User: The site on this AcrR family transcriptional regulator from Saccharopolyspora mixes exposed hydrophobic side chains with acids and arginines. How can a nanobody cover the greasy parts while satisfying the charges beside them?

The target is: MSRGYHHGELRAALVRAARELIAERGVAEFSVAEVARRCAVSSAAPYRHFADRNALLAAVALSVAHELHDEVTAATARHTDPARRLADAAAAYTGYLIRHGTGLPTVFAGPLRGDRFPELRTAGRELTDEYLSLCFAVSPSAERALLLLEQLLTQAHGYATFYLDGVLSMQGYDLDVVTAKSAEAALTTINGSRLS

The starting nanobody is: QVQLQESGGGVVGPGGSLRLACAFSGRTDDIQIMAWFRQTPGEERDFVAAITAVSGATSYGDFVEGRFTITRDNAKNTVNLQMNFLKPEDTADYYCAAVEPWFLVPTPDYWGQGTQVTVSS

Model: Each trial explores that by mutating the current lead, initially the starting nanobody. All structures and outcomes here are computed, and none is measured. Numbering runs sequentially along each chain, without an antibody scheme.

User: What do S55→D and L104→E do in the first trial?

Model: The modelled interface deteriorates sharply. In CDR2, S55 hydrogen-bonds to target D129 through both side chain and backbone. Aspartate keeps the backbone bond and gains one to target S133, but sits near the target's acidic D129 and E130. In CDR3, L104 only grazes target E150, and glutamate finds no steady partner. Repulsion is plausible, though neither mutation is isolated.

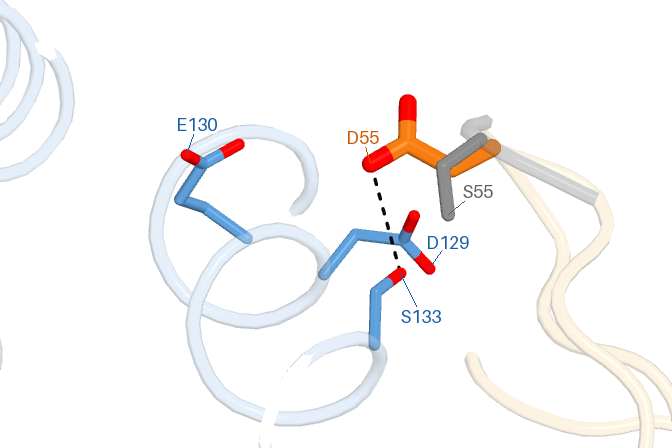
S55→D beside target D129, E130 and S133, with the old side chain gray, the new one orange and target residues blue. These views use one predicted model apiece and draw its polar contacts as dashes; the description keeps to bonds found in a majority of the models.

User: What about F103→Y in CDR3?

Model: The predicted outcome is essentially unchanged. Phenylalanine has no steady contact, while tyrosine lies against target R113 and hydrogen-bonds to it. That brings no clear benefit, so the starting design stays.

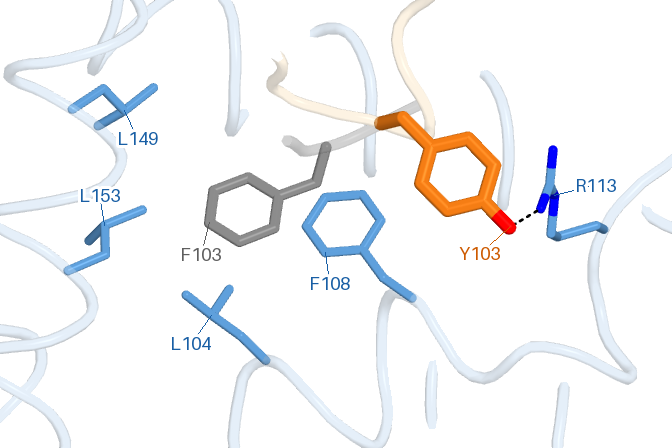
F103→Y with target F108, R113, L149 and L153.

User: And A57→L in CDR2?

Model: This variant is much less likely to bind, by the model. Leucine touches target S133 and F136, as alanine does, but binder T52 loses its hydrogen bond to target D129, and binder R27 its salt bridge to target D115. The extra bulk may disturb how the loop sits.

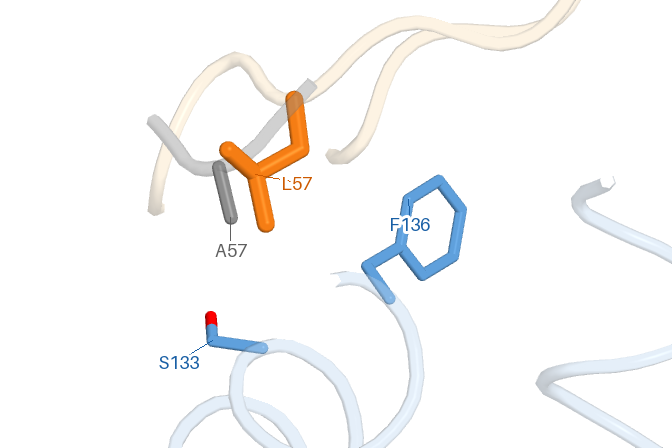
A57→L with target S133 and F136.

User: How do I31→L and S59→F fare?

Model: They bring a large deterioration in the modelled interface. In CDR1, leucine loses I31's backbone hydrogen bond to target R125. In CDR2, phenylalanine spreads over target F136 and S139 through A142, but gives up serine's bond to the A142 backbone. Either lost bond could matter.

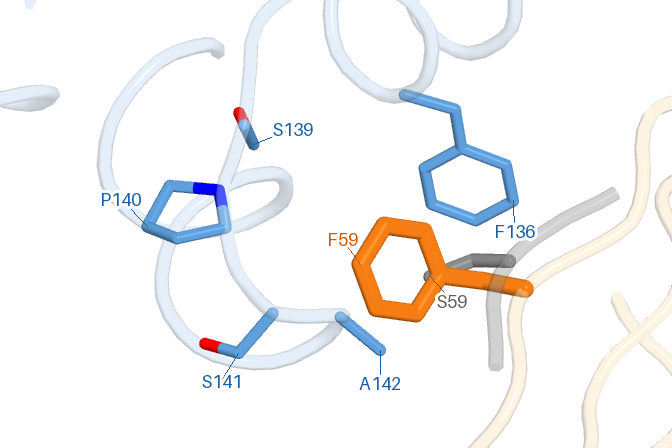
S59→F with target F136 and S139 through A142.

User: What happens with T52→S and S55→P, both in CDR2?

Model: Binding becomes far less likely, by the model, which cannot place this variant confidently. In the current lead, both residues hydrogen-bond to target D129, and T52 also touches target L132 and F136. Proline has neither a hydroxyl nor a backbone NH, and serine lacks threonine's methyl, so both could undermine this patch.

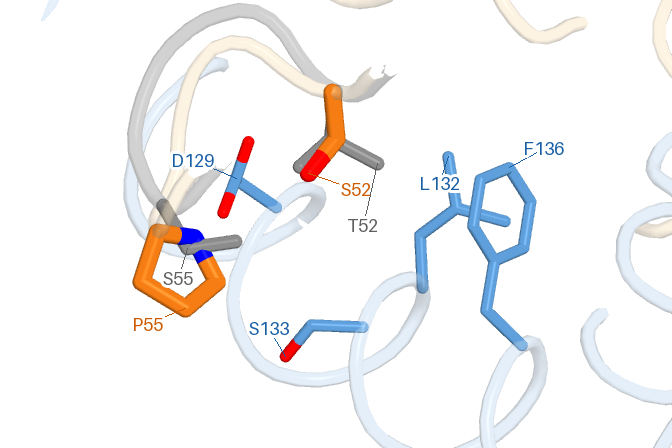
T52→S and S55→P laid onto the earlier design's pose, with target D129, L132, S133 and F136.

User: What does F103→P do?

Model: The modelled interface improves, and this becomes the current lead. Neither residue touches the target steadily, so contacts do not explain the gain. Proline might stiffen CDR3 in a useful shape.

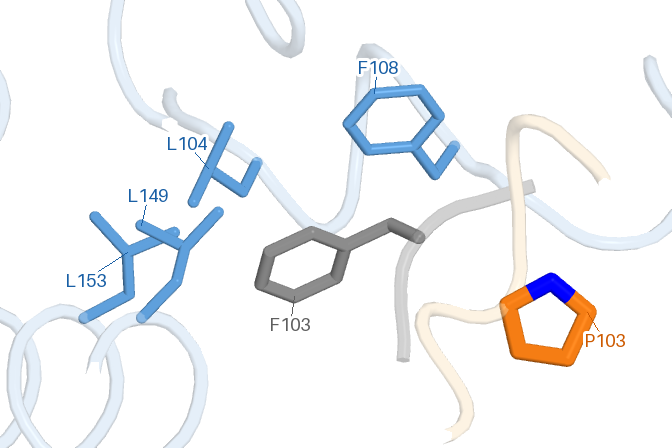
F103→P with target F108, L149 and L153.

User: And D29→S in CDR1?

Model: The prediction hardly moves, so the current lead stays. Aspartate's salt bridge to target R121 gives way to glancing contact with target R121 and R125. The bridge seems dispensable, perhaps because binder D30 also pairs with that arginine.

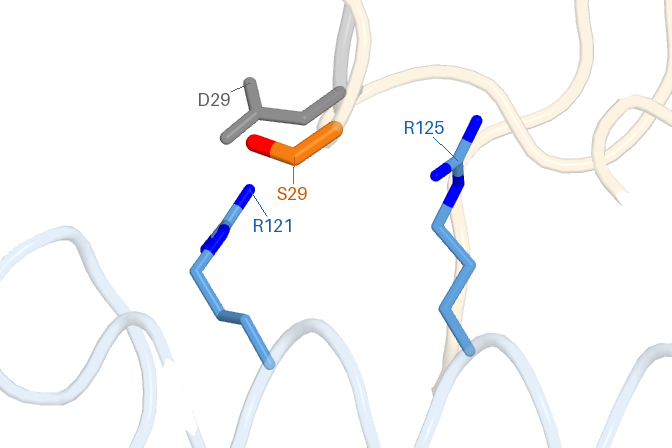
D29→S with target R121 and R125.

User: What comes of pairing T52→S with A57→R?

Model: The modelled interface deteriorates badly. Serine keeps threonine's bond to target D129 but loses contact with target F136, while arginine, like alanine, touches target S133. The pose shifts, and binder V54 and S55 lose their backbone bonds to D129. Crowding at 57 would fit the leucine result, although serine may contribute.

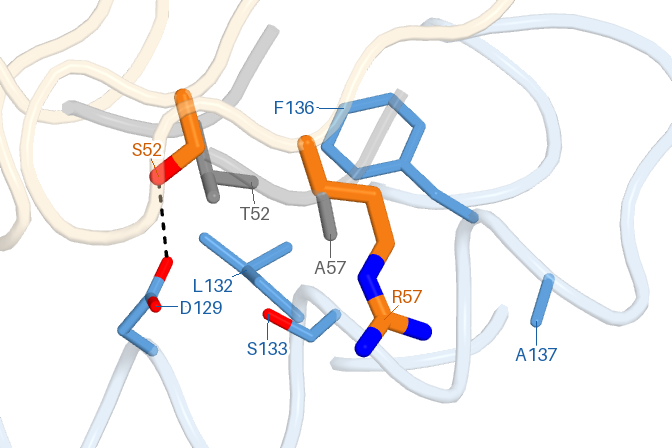
T52→S and A57→R with target D129, L132, S133, F136 and A137.

User: How about W102→Y and L104→W in CDR3?

Model: The variant is about as likely to bind, by the model, and is not kept. Tyrosine retains contact with target F108 and adds R113. Tryptophan at 104 keeps target T128 and trades L146 for F108, L149 and L153. This wider coverage gives no net gain.

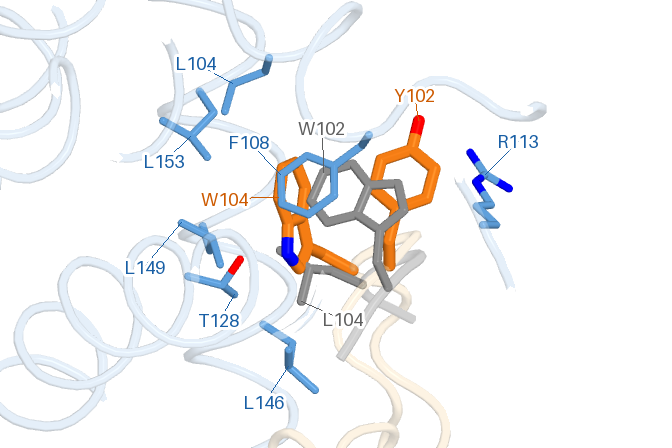
W102→Y and L104→W with target F108, R113, T128, L146, L149 and L153.

User: What do T52→L and P101→F do?

Model: Together they improve the modelled interface and give the new current lead. Leucine gives up threonine's hydrogen bond to target D129 but rests against D129, L132, S133 and F136. In CDR3, proline touches only target R125, whereas phenylalanine also reaches F108, R121 and G124. Binder R27 loses its salt bridge to target D115. Fuller hydrophobic packing probably helps, but the credit cannot be divided.

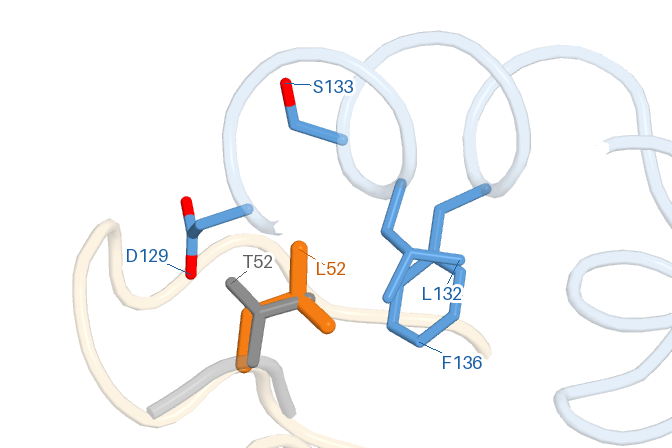
T52→L with target D129, L132, S133 and F136.

User: And Q32→H with W102→Y?

Model: That combination is less likely to bind, by the model. In CDR1, histidine keeps contact with target T128 and L132 but loses glutamine's hydrogen bond to the target R125 backbone. Tyrosine gains bonds to target R113 and the F108 backbone, yet loses target L112. Since tyrosine appeared earlier without net harm, histidine is the likelier cause, though the backgrounds differ.

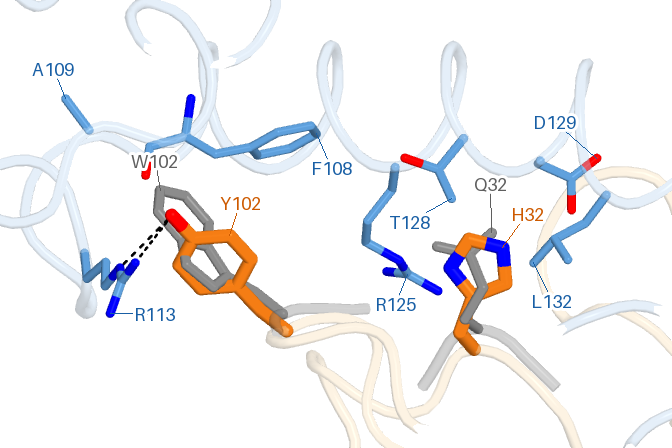
Q32→H and W102→Y with target F108, R113, R125, T128, D129 and L132.

User: What does F101→I change?

Model: The modelled interface holds roughly level, and phenylalanine stays. Isoleucine drops the ring's contacts with target F108, R121, G124 and R125 and merely brushes T128. Those contacts therefore look inessential, hinting that L52 mattered more in the earlier pair.

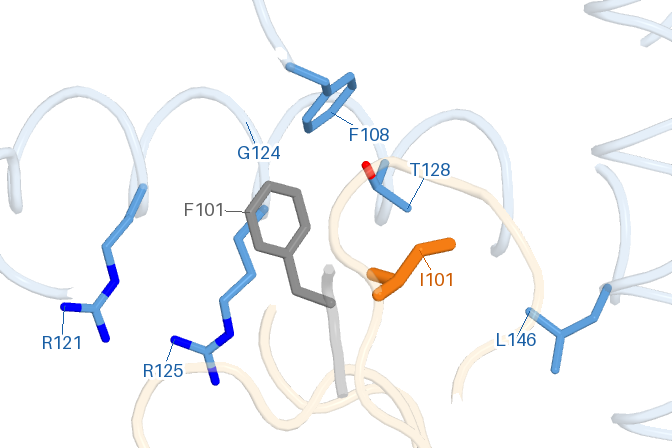
F101→I with target F108, R121, G124, R125, T128 and L146.

User: What about I31→L with S55→V?

Model: By the model, binding is much less likely. Leucine keeps the backbone bond to target R125. Valine touches target D129 but loses both of serine's hydrogen bonds to it. Binder V54 also loses its bond to D129, and binder Q32 switches from R125 to D129. Disruption of this polar network is a likely explanation.

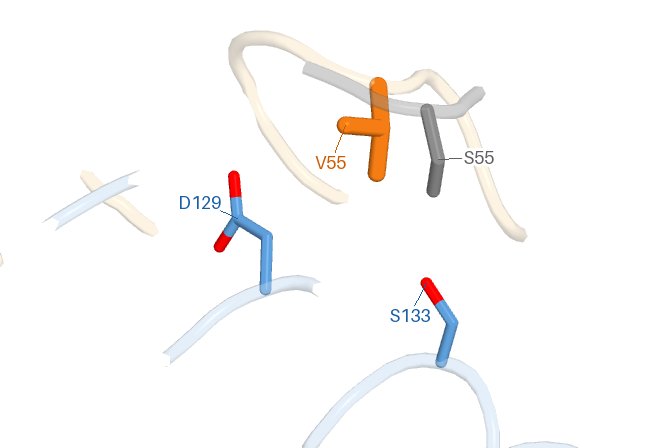
S55→V with target D129 and S133.

User: How do S59→N and V99→N turn out?

Model: The modelled interface improves, making this the current lead. Serine at 59 simply touches target F136 by this stage, while asparagine hydrogen-bonds to the backbone of target F136, S139 and S141. An amide suits the backbone groups exposed where a helix runs into a loop. In CDR3, asparagine at 99 loosens valine's contact with target L146. The new bonds may explain the gain, but neither mutation is tested alone.

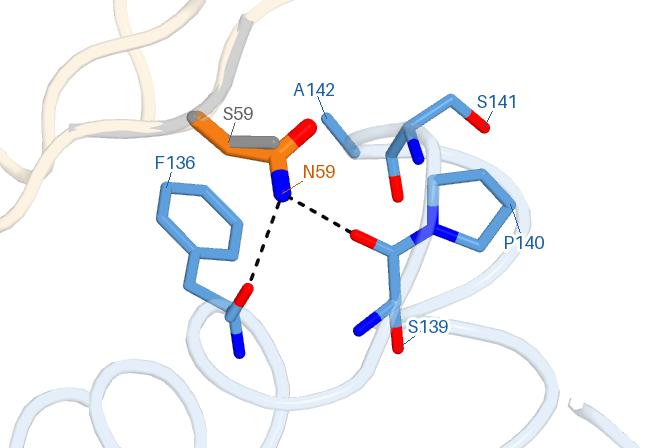
S59→N with target F136 and S139 through A142.

User: And P106→V in CDR3?

Model: It makes little predicted difference, so proline stays. Proline touches target L147, and valine adds E143 and L146. Either compact nonpolar residue seems adequate.

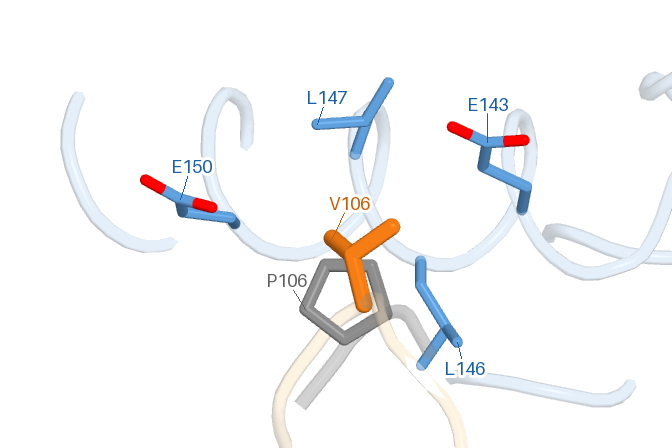
P106→V with target E143, L146, L147 and E150.

User: What do D29→G and I31→L do?

Model: The modelled interface is about the same, and the current lead stands. Glycine swaps the salt bridge to target R121 for a backbone bond to target R125, and leucine keeps isoleucine's backbone bond to R125. Leucine's tolerance here points toward S59→F and S55→V as the trouble in its earlier pairings.

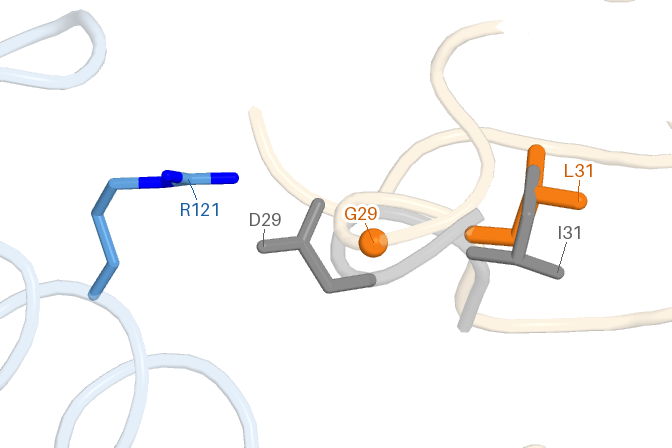
D29→G and I31→L with target R121.

User: Which design is best overall?

Model: It is the one carrying T52→L, S59→N, V99→N, P101→F and F103→P. By the model, it is far more likely to bind than the start, and its interface is confidently predicted.

Its sequence is: QVQLQESGGGVVGPGGSLRLACAFSGRTDDIQIMAWFRQTPGEERDFVAAILAVSGATNYGDFVEGRFTITRDNAKNTVNLQMNFLKPEDTADYYCAANEFWPLVPTPDYWGQGTQVTVSS

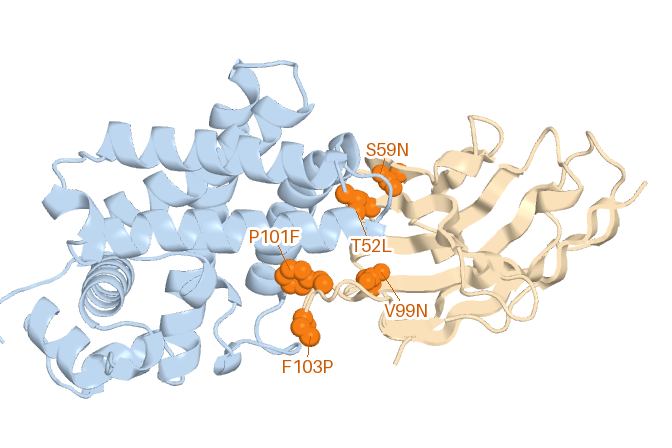
The final complex, with the target pale blue, the binder pale orange and side chains that differ from the start as orange spheres.

User: So what does this target want from a binder?

Model: The predictions favor a closely fitted CDR2. That means serine at 55 bonding to target D129, supported by the backbone of binder V54, and a small alanine at 57. They also favor leucine at 52 over target L132 and F136, and asparagine at 59 against the target backbone, though each arrived with a second mutation.

Elsewhere, the favored binder has glutamine at 32 bonding to the target R125 backbone, an aromatic at 102 against target F108, proline at 103, and nonpolar residues at 33, 104 and 106 covering target L132, L146 and L147. Binder positions 29, 31 and 101 tolerate some change.

The predictions argue against bulk at 57 and, less directly, against an acid, proline or valine at 55, serine at 52, phenylalanine at 59 and histidine at 32. Extra contacts are no guarantee of improvement, and preserving the hydrogen bonds that S55 and V54 make to target D129 appears to matter more.